# A nanobody against ferredoxin: review of the interface

## The starting design

The target was ferredoxin, a small iron-sulfur electron carrier, and the binder was a 122-residue nanobody. Every structure and every verdict on binding here comes from computation, not from experiment.

Target sequence: MVKVTIDRPGCISCESCWTLCPDVFEQNPEDEFSEIMEQYRVNDNPAEGEVPEDLADCVWEAADSCPVTVIIVED

Starting nanobody: QVQLQESGGGLVQAGGSLRLSCAKSGRRITIIAMGWFRQAPGKEREFVAAIERAYDSINYADSVKGRFTILRDKGMNTAYLQMNSLEPEDTAVYYCAAILGLEPDRDRFSFWGQGTQVTVSS

Modelled complex:
């Protein structure tokens, strides 16, 4: 499992995370910030998730592509 | 644990060049900044250069501007310091440092390497 944390208020809605990794990230329609898909959330928190290893590569790609570095990944 | 390891130090004549490397190992975690510091004998450790992942923001100490260049790989698991036009005053132990994404104080470098010696002879 890979731990993912999003500093959601810092998100600029650049679209790269949900473009690169749509299975894990989506845009919240109310605040327009990146959030973690419901099925991967920790404690139903849109800012915290645990993701299976088969999605790890795209999660890291999304984090590496974020221009404001709001996505933090830990293995 | 996260570990930083410097390499590329050595002896070089004044006017020469060296490239230092810093590799992160251990637990894989997002790095938000990497930097280089140096300490000459009898002096306090001083800032040399840093690169922040956000927008690739780069800062240099005035003493090295135009001569040194900080670089990183895509994932920021490796940082480099290209040192050109080296002077005897650049002689020091050079330390790599990092700020991790989960650190509570994102303004302070909390992880440090062991250091690599750079000696510039006249």
């Amino acid at each position: 499992m890979v731990k993912v944390t999003i500093d959601r208020p810092g998100c600029i809605s650049c679209e790269s995370c949900w473009t690169l990794c749509p299975d894990v990230f989506e845009q919240n329609p109310e605040d327009e910030f990146s959030e973690i898909m419901e099925q991967y959330r920790v404690n139903d928190n849109p800012a915290e998730g645990e993701v299976p290893e088969d999605l790890a590569d795209c999660v890291w790609e999304a984090a590496d592509s974020c221009p404001v570095t709001v996505i933090i990944v830990e293995d | 644990q996260v570990q930083l390891q410097e390499s590329g130090g050595g002896l070089v004549q004044a006017g020469g060049s060296l490239r230092l490397s810093c590799a992160k190992s251990g637990r894989r975690i997002t790095i938000i900044a990497m930097g280089w510091f140096r300490q000459a004998p009898g002096k306090e450790r001083e800032f040399v250069a840093a690169i922040e992942r956000a927008y690739d923001s780069i800062n240099y100490a005035d003493s090295v501007k135009g001569r040194f260049t900080i670089l990183r790989d895509k994932g920021m698991n490796t940082a480099y310091l290209q040192m050109n036009s080296l002077e005897p005053e650049d002689t020091a132990v050079y330390y790599c440092a990092a700020i991790l994404g989960l650190e509570p104080d994102r303004d302070r470098f909390s992880f440090w390497g062991q250091g690599t010696q750079v000696t510039v002879s006249s």

Residues are numbered sequentially along each chain, not by an antibody scheme. The starting design had no reliable modelled position on the target, so no contacts could be assigned to its three binding loops, CDR1, CDR2 and CDR3. All mutations were in the nanobody, and each mutant was built from and compared with the best design up to that point, called the working design.

## CDR1 and CDR2

Arg28Ser + Thr30Ser + Arg53Leu was predicted to be damaging. It shortened two CDR1 side chains and replaced a CDR2 arginine with a hydrophobic residue. Neither the starting design nor this mutant settled convincingly on the target, so contacts could not explain the decline.

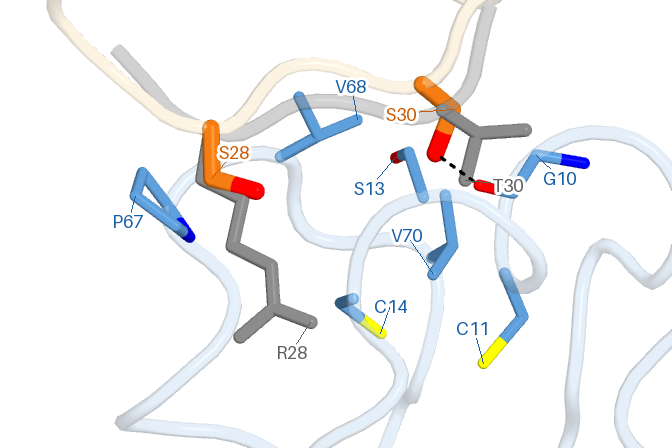
Thr30Ser and Arg28Ser, with the old binder overlaid on the new pose near target Cys11, Cys14, Pro67 and Val68; in the close-ups, old side chains are gray, new ones orange and target residues blue. In every panel, a dashed line is a polar contact in that particular model; the discussion ignores those that don't recur across predictions.

Arg53Ser, in CDR2, was predicted to be advantageous and became the working design. The nanobody now took up a well-defined position, with Ser53 lying against target Thr69 and hydrogen bonding to it. A short hydroxyl side chain probably suited a close approach to that threonine, where a long arginine would have been hard to accommodate.

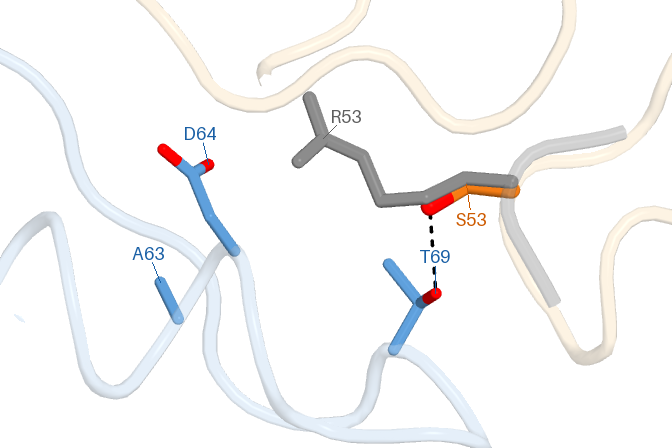
Arg53Ser with target Ala63, Asp64 and Thr69.

Ser53Gly was predicted to be severely damaging. Glycine had no side chain to replace the serine's hydrogen bond and packing with target Thr69, and the binding mode became uncertain again. Removing the arginine's bulk therefore seemed to be only part of the serine's benefit, with its hydroxyl, or its less flexible backbone, supplying the rest.

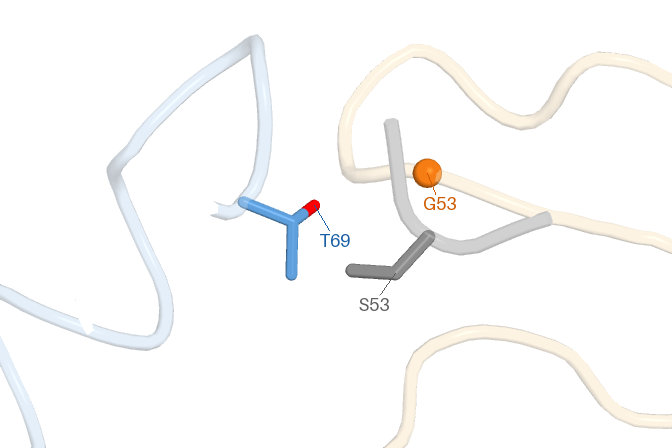
Ser53Gly with target Thr69.

## CDR3 position 108 and the CDR1 loop

The charge reversal Arg108Glu was predicted to be tolerated, leaving the design about where it was. Neither side chain at this CDR3 position made lasting contact with the target, which probably explained why so large a chemical change mattered so little. The working design kept its arginine.

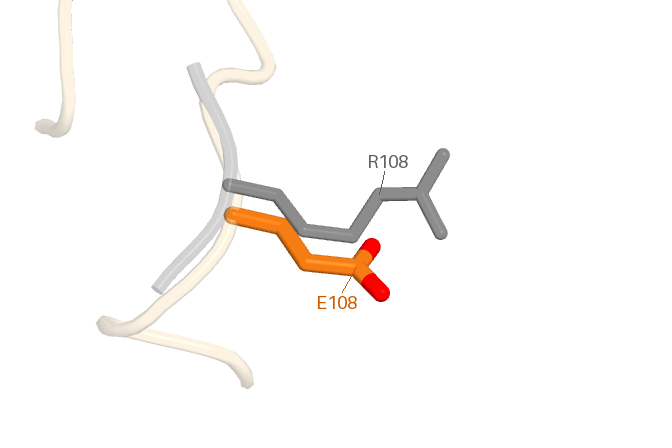
Arg108Glu, with no target residue near enough to be drawn.

In CDR1, Ile31Thr was predicted to be advantageous and was carried forward. Both isoleucine and threonine only grazed target Thr69, so the direct contact did not explain the gain. Elsewhere, binder Arg28 formed a salt bridge with target Asp64, while binder Tyr55 stopped resting against target Pro67. The smaller, more polar residue may have let the loops settle a little differently, exchanging that packing for a charge pair.

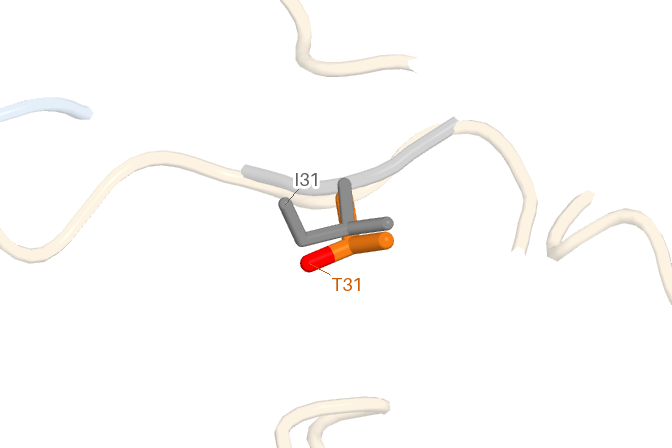
Ile31Thr, with no target residue within drawing range.

Next door, Thr30Tyr was predicted to be highly damaging. Thr30 had fitted against target Ile72 and hydrogen bonded to the backbone of target Val73 through both its own backbone and its hydroxyl. With tyrosine, the model could no longer place the nanobody reliably. A threonine hydroxyl sits close to the main chain, where it can reinforce pairing with a strand, whereas tyrosine holds its hydroxyl at the far end of a ring that probably did not fit.

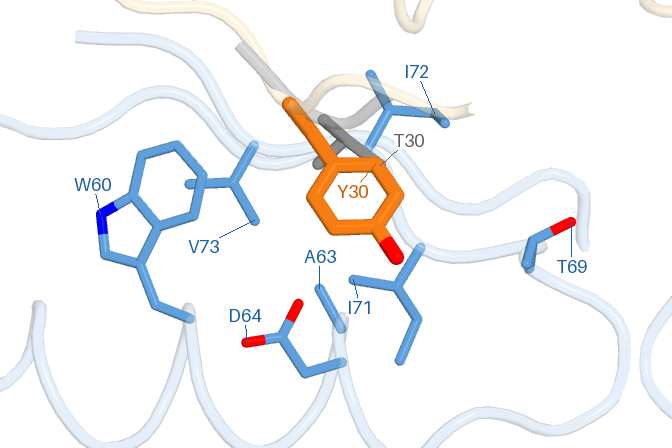
Thr30Tyr with target Trp60, Ile71, Ile72 and Val73 among the surrounding residues.

Arg28Leu was predicted to be damaging, though the complex stayed well defined. Leucine preserved the arginine's packing against target Trp60 and its backbone hydrogen bond with target Asp75, and added some packing against Asp75. It could not form the salt bridge with target Asp64. Arginine appeared to suit this spot because it offered both a long aliphatic stem for the tryptophan and a positive tip for the aspartate.

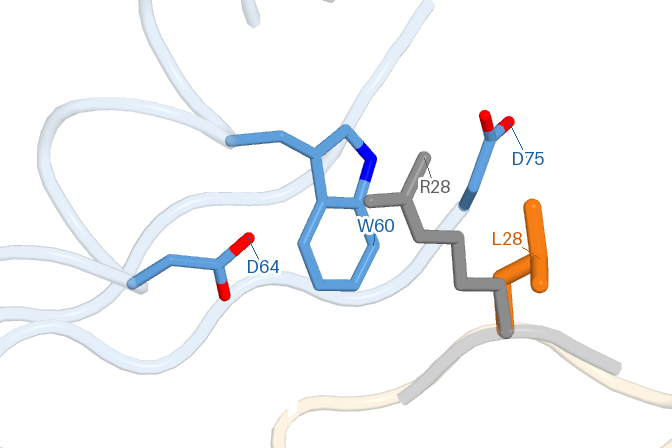
Arg28Leu with target Trp60, Asp64 and Asp75.

For Arg28Val + Thr30Trp + Arg106Ile, the predicted effect was severely damaging, and no dependable binding mode remained. The mutant gave up the charge that had paired with target Asp64 and put a large ring where Thr30 had met the target strand. Arg106, in CDR3, had only brushed target Ile72. The CDR1 changes were the likelier causes, but the three were not separated.

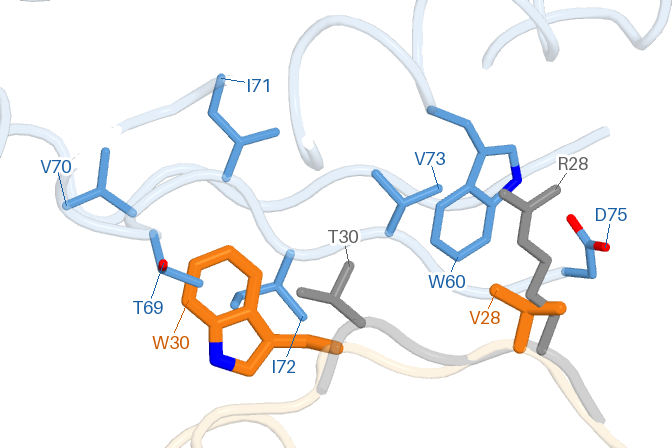
Thr30Trp and Arg28Val, overlaid on the working design's pose near target Trp60, Ile72, Val73 and Asp75.

## Around the CDR3 loop

Pro104Glu was predicted to be tolerated, with no real gain or loss, and was not retained. Neither proline nor glutamate engaged the target consistently. Binder Arg27 lost its hydrogen bond to the backbone of target Asp75, which suggested that this bond was not essential.

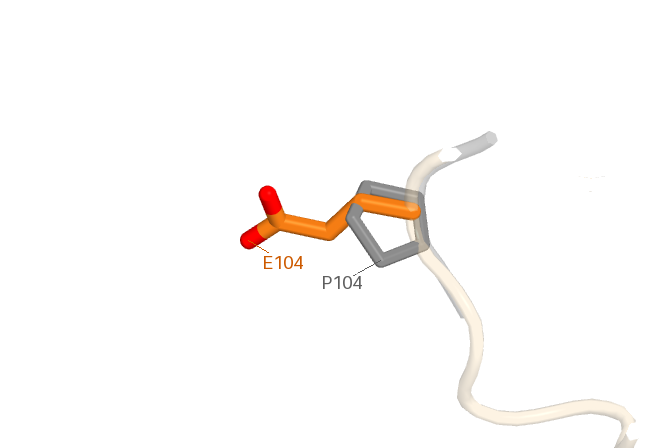
Pro104Glu, with no target residue close enough to appear.

Adding a single methyl group through Gly101Ala was predicted to be damaging. Glycine had made only glancing contact with target Ile72, and alanine pressed against it more fully, but binder Leu102 lost its packing against target Glu74. The methyl may have pushed the loop outward or restricted a backbone shape that glycine allowed. A new contact at one position had apparently come at its neighbor's expense.

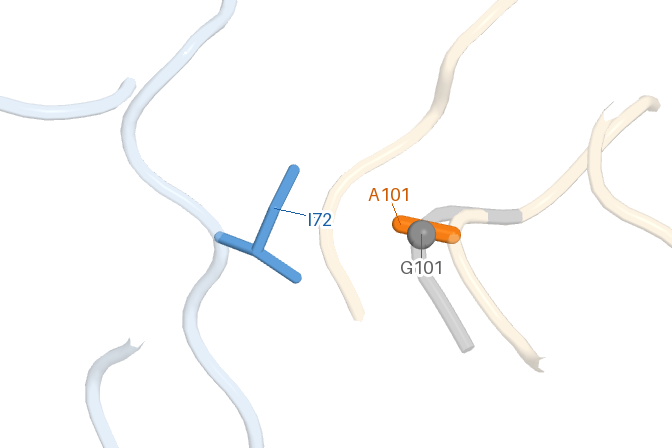
Gly101Ala with target Ile72.

Ser57Ile + Leu102Asn + Asp107Asn was predicted to be advantageous, and all three mutations entered the working design. Leu102 had simply rested against target Glu74, whereas Asn102 hydrogen bonded to it, an amide being a more natural partner for a carboxylate than a hydrocarbon is. Positions 57 in CDR2 and 107 in CDR3 had no persistent target contact before or after. The new hydrogen bond was the most visible change, but effects of the other mutations on loop shape or charge could not be excluded.

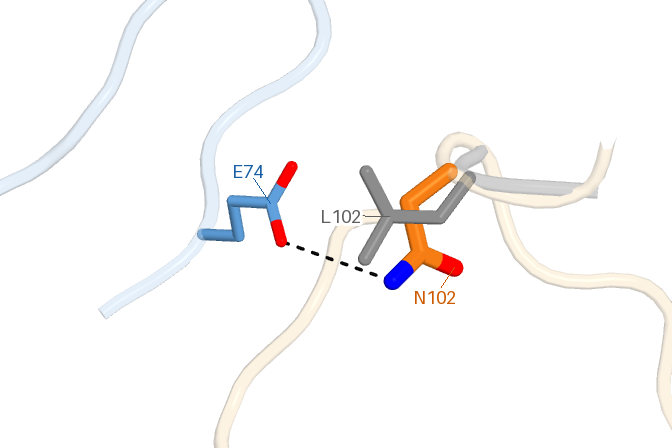
Leu102Asn with target Glu74.

## Across the three loops

Ala54Arg + Gly101Tyr + Asn102Val was predicted to be strongly damaging and left the nanobody without a settled position. Ala54, in CDR2, had nestled against target Val68 while its backbone hydrogen bonded to target Thr69. Arginine there and tyrosine at 101 both added bulk close to the target, and valine could not keep the asparagine's hydrogen bond to target Glu74. Any of these could have contributed.

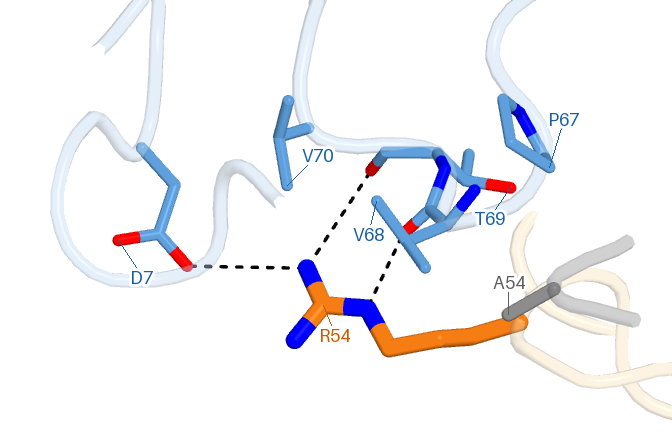
Ala54Arg with target Asp7, Pro67, Val68, Thr69 and Val70.

Thr30Tyr, now made in the updated working design, was again predicted to be severely damaging. The threonine's packing against target Ile72 and its bonds to the backbone of target Val73 gave way to an uncertain complex. The intervening changes in CDR2 and CDR3 had evidently not made an aromatic ring acceptable here.

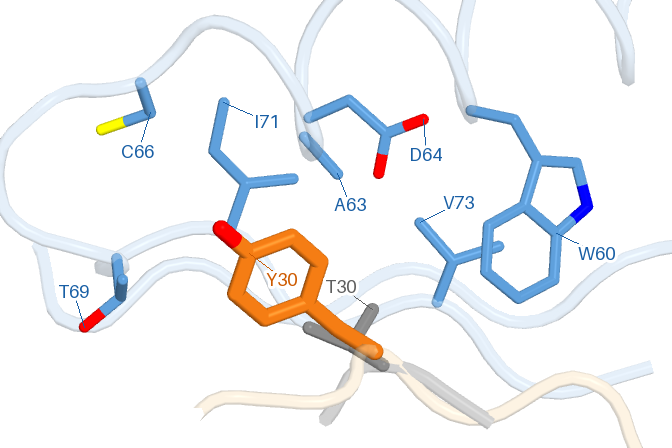
Thr30Tyr with target Trp60, Ala63, Asp64, Ile71 and Val73 among its neighbors.

Three aromatic substitutions, Thr30Trp + Gly101Trp + Arg106Tyr, were together predicted to be highly damaging. All three original residues had bordered target Ile72, Thr30 closely and the others only lightly. Large rings can bury hydrophobic surface when there is room for them, but here no credible complex emerged. Crowding along the strand was a plausible cause, consistent with the single mutants at 30 and 101.

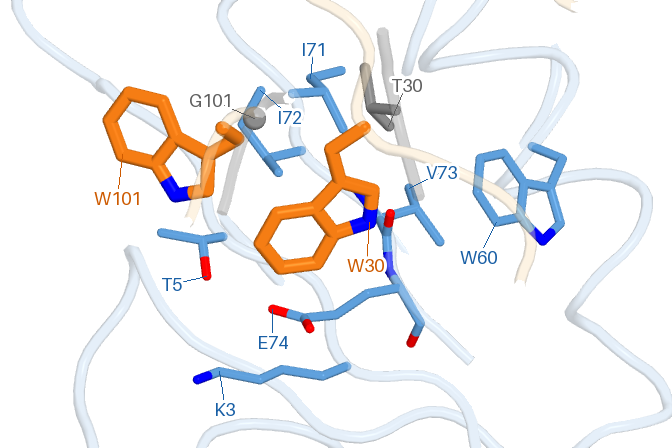
Thr30Trp and Gly101Trp, superimposed on the working design's pose near target Trp60, Ile72, Val73 and Glu74.

The prediction for Ser53Arg + Gly101Glu + Asn102Trp was also severely damaging. Restoring the starting arginine removed the serine that had bonded to target Thr69, and the nanobody's placement was again unresolved. In CDR3, glutamate brought bulk and negative charge near target Ile72 and Glu74, while tryptophan replaced the amide that had bonded to Glu74. Position 53 might have accounted for the loss alone, so little could be concluded about the other two.

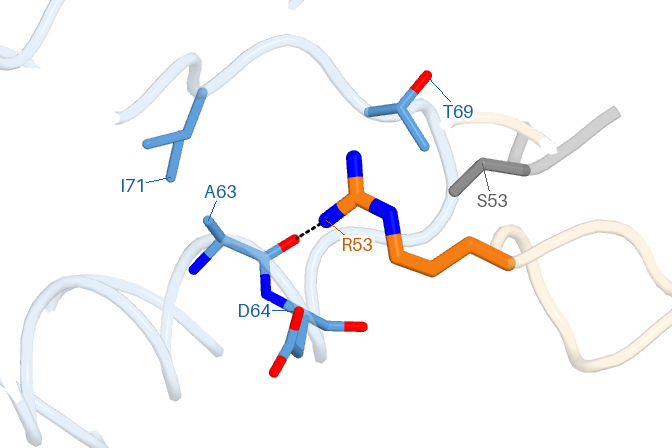
Ser53Arg with target Ala63, Asp64, Thr69 and Ile71.

Thr30Ile + Thr31Asp + Ser53Pro was predicted to be very damaging, with no trustworthy arrangement of the two chains. Isoleucine kept the branched shape of Thr30 but lacked the hydroxyl that had reached the backbone of target Val73. Proline likewise lacked the hydroxyl that Ser53 had offered target Thr69, and it constrained the CDR2 backbone. Aspartate added negative charge where Thr31 had skimmed Thr69. The loss of both hydroxyls was a reasonable explanation, though not an isolated one.

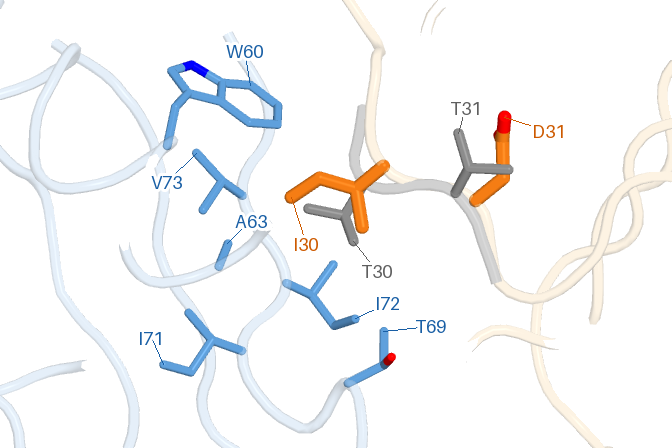
Thr30Ile and Thr31Asp, overlaid on the working design's pose near target Thr69, Ile71, Ile72 and Val73.

Arg28Ala + Ile29Leu + Tyr55Phe was predicted to be severely damaging and could not be positioned with confidence. Alanine had neither the reach to cover target Trp60 nor the charge to pair with target Asp64. The other mutations were conservative. Leucine reshaped the side chain that had lain against target Glu74, and phenylalanine removed the hydroxyl from Tyr55, which had leaned on target Val68 and made a backbone hydrogen bond with target Pro67. Given the earlier Arg28Leu result, position 28 was the leading suspect.

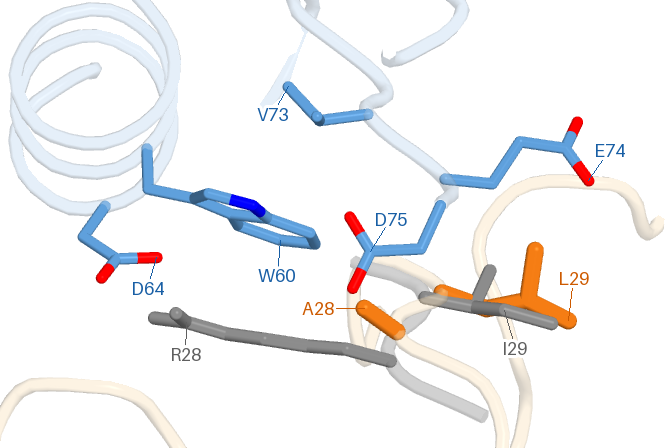
Arg28Ala and Ile29Leu, superimposed on the working design's pose near target Trp60, Asp64, Glu74 and Asp75.

Thr31Tyr + Ala54Ser + Gly101Ser was predicted to be strongly damaging, and its binding mode was undetermined. Tyrosine added a ring at the margin of target Thr69, serine made the alanine's contact with target Val68 more polar, and position 101 again gained a side chain beside target Ile72. Each mutation enlarged a residue near the target, so crowding was possible, but the responsibility could not be divided.

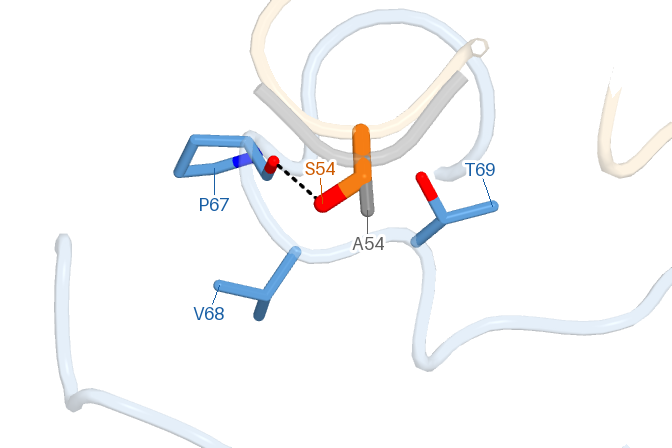
Ala54Ser with target Pro67, Val68 and Thr69.

## The assembled interface

The best design overall carried Ile31Thr + Arg53Ser + Ser57Ile + Leu102Asn + Asp107Asn. It was predicted to bind far better than the starting design, with a confidently modelled interface.

Final nanobody: QVQLQESGGGLVQAGGSLRLSCAKSGRRITTIAMGWFRQAPGKEREFVAAIESAYDIINYADSVKGRFTILRDKGMNTAYLQMNSLEPEDTAVYYCAAILGNEPDRNRFSFWGQGTQVTVSS

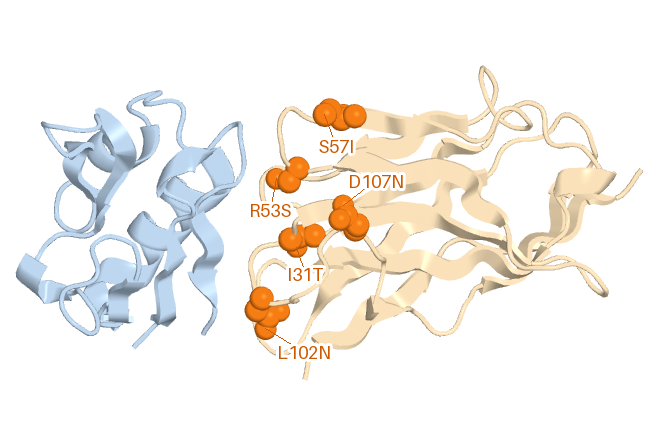
The whole final complex, with the target in pale blue, the binder in pale orange and the side chains that differ from the start as orange spheres.

The predictions favored a binder whose CDR1 ran along the target's C-terminal strand. Binder Thr30 supplied a compact side chain against target Ile72 and a hydroxyl for the backbone of Val73. Binder position 28 preferred a long, positive side chain that could cover Trp60 and reach Asp64 on the target's helix. Beside it, binder Arg27 formed a salt bridge with target Glu74 and binder Ile29 lay against the same residue, although neither was mutated alone.

At the target loop from Pro67 to Thr69, the predictions favored a small hydroxyl side chain at binder position 53, with Ala54 and Tyr55 providing backbone hydrogen bonds and packing against target Val68. Threonine was preferred to isoleucine at nearby position 31. In CDR3, glycine was favored at 101, and an amide at 102 was a plausible partner for target Glu74, while positions 104 and 108 accepted glutamate with little effect.

The changes to avoid, by these predictions, were aromatic rings at binder position 30, arginine or glycine at 53, loss of the positive charge at 28, and even modest bulk at 101. Overall, this target appeared to reward close backbone pairing and well-placed polar groups more than added hydrophobic bulk.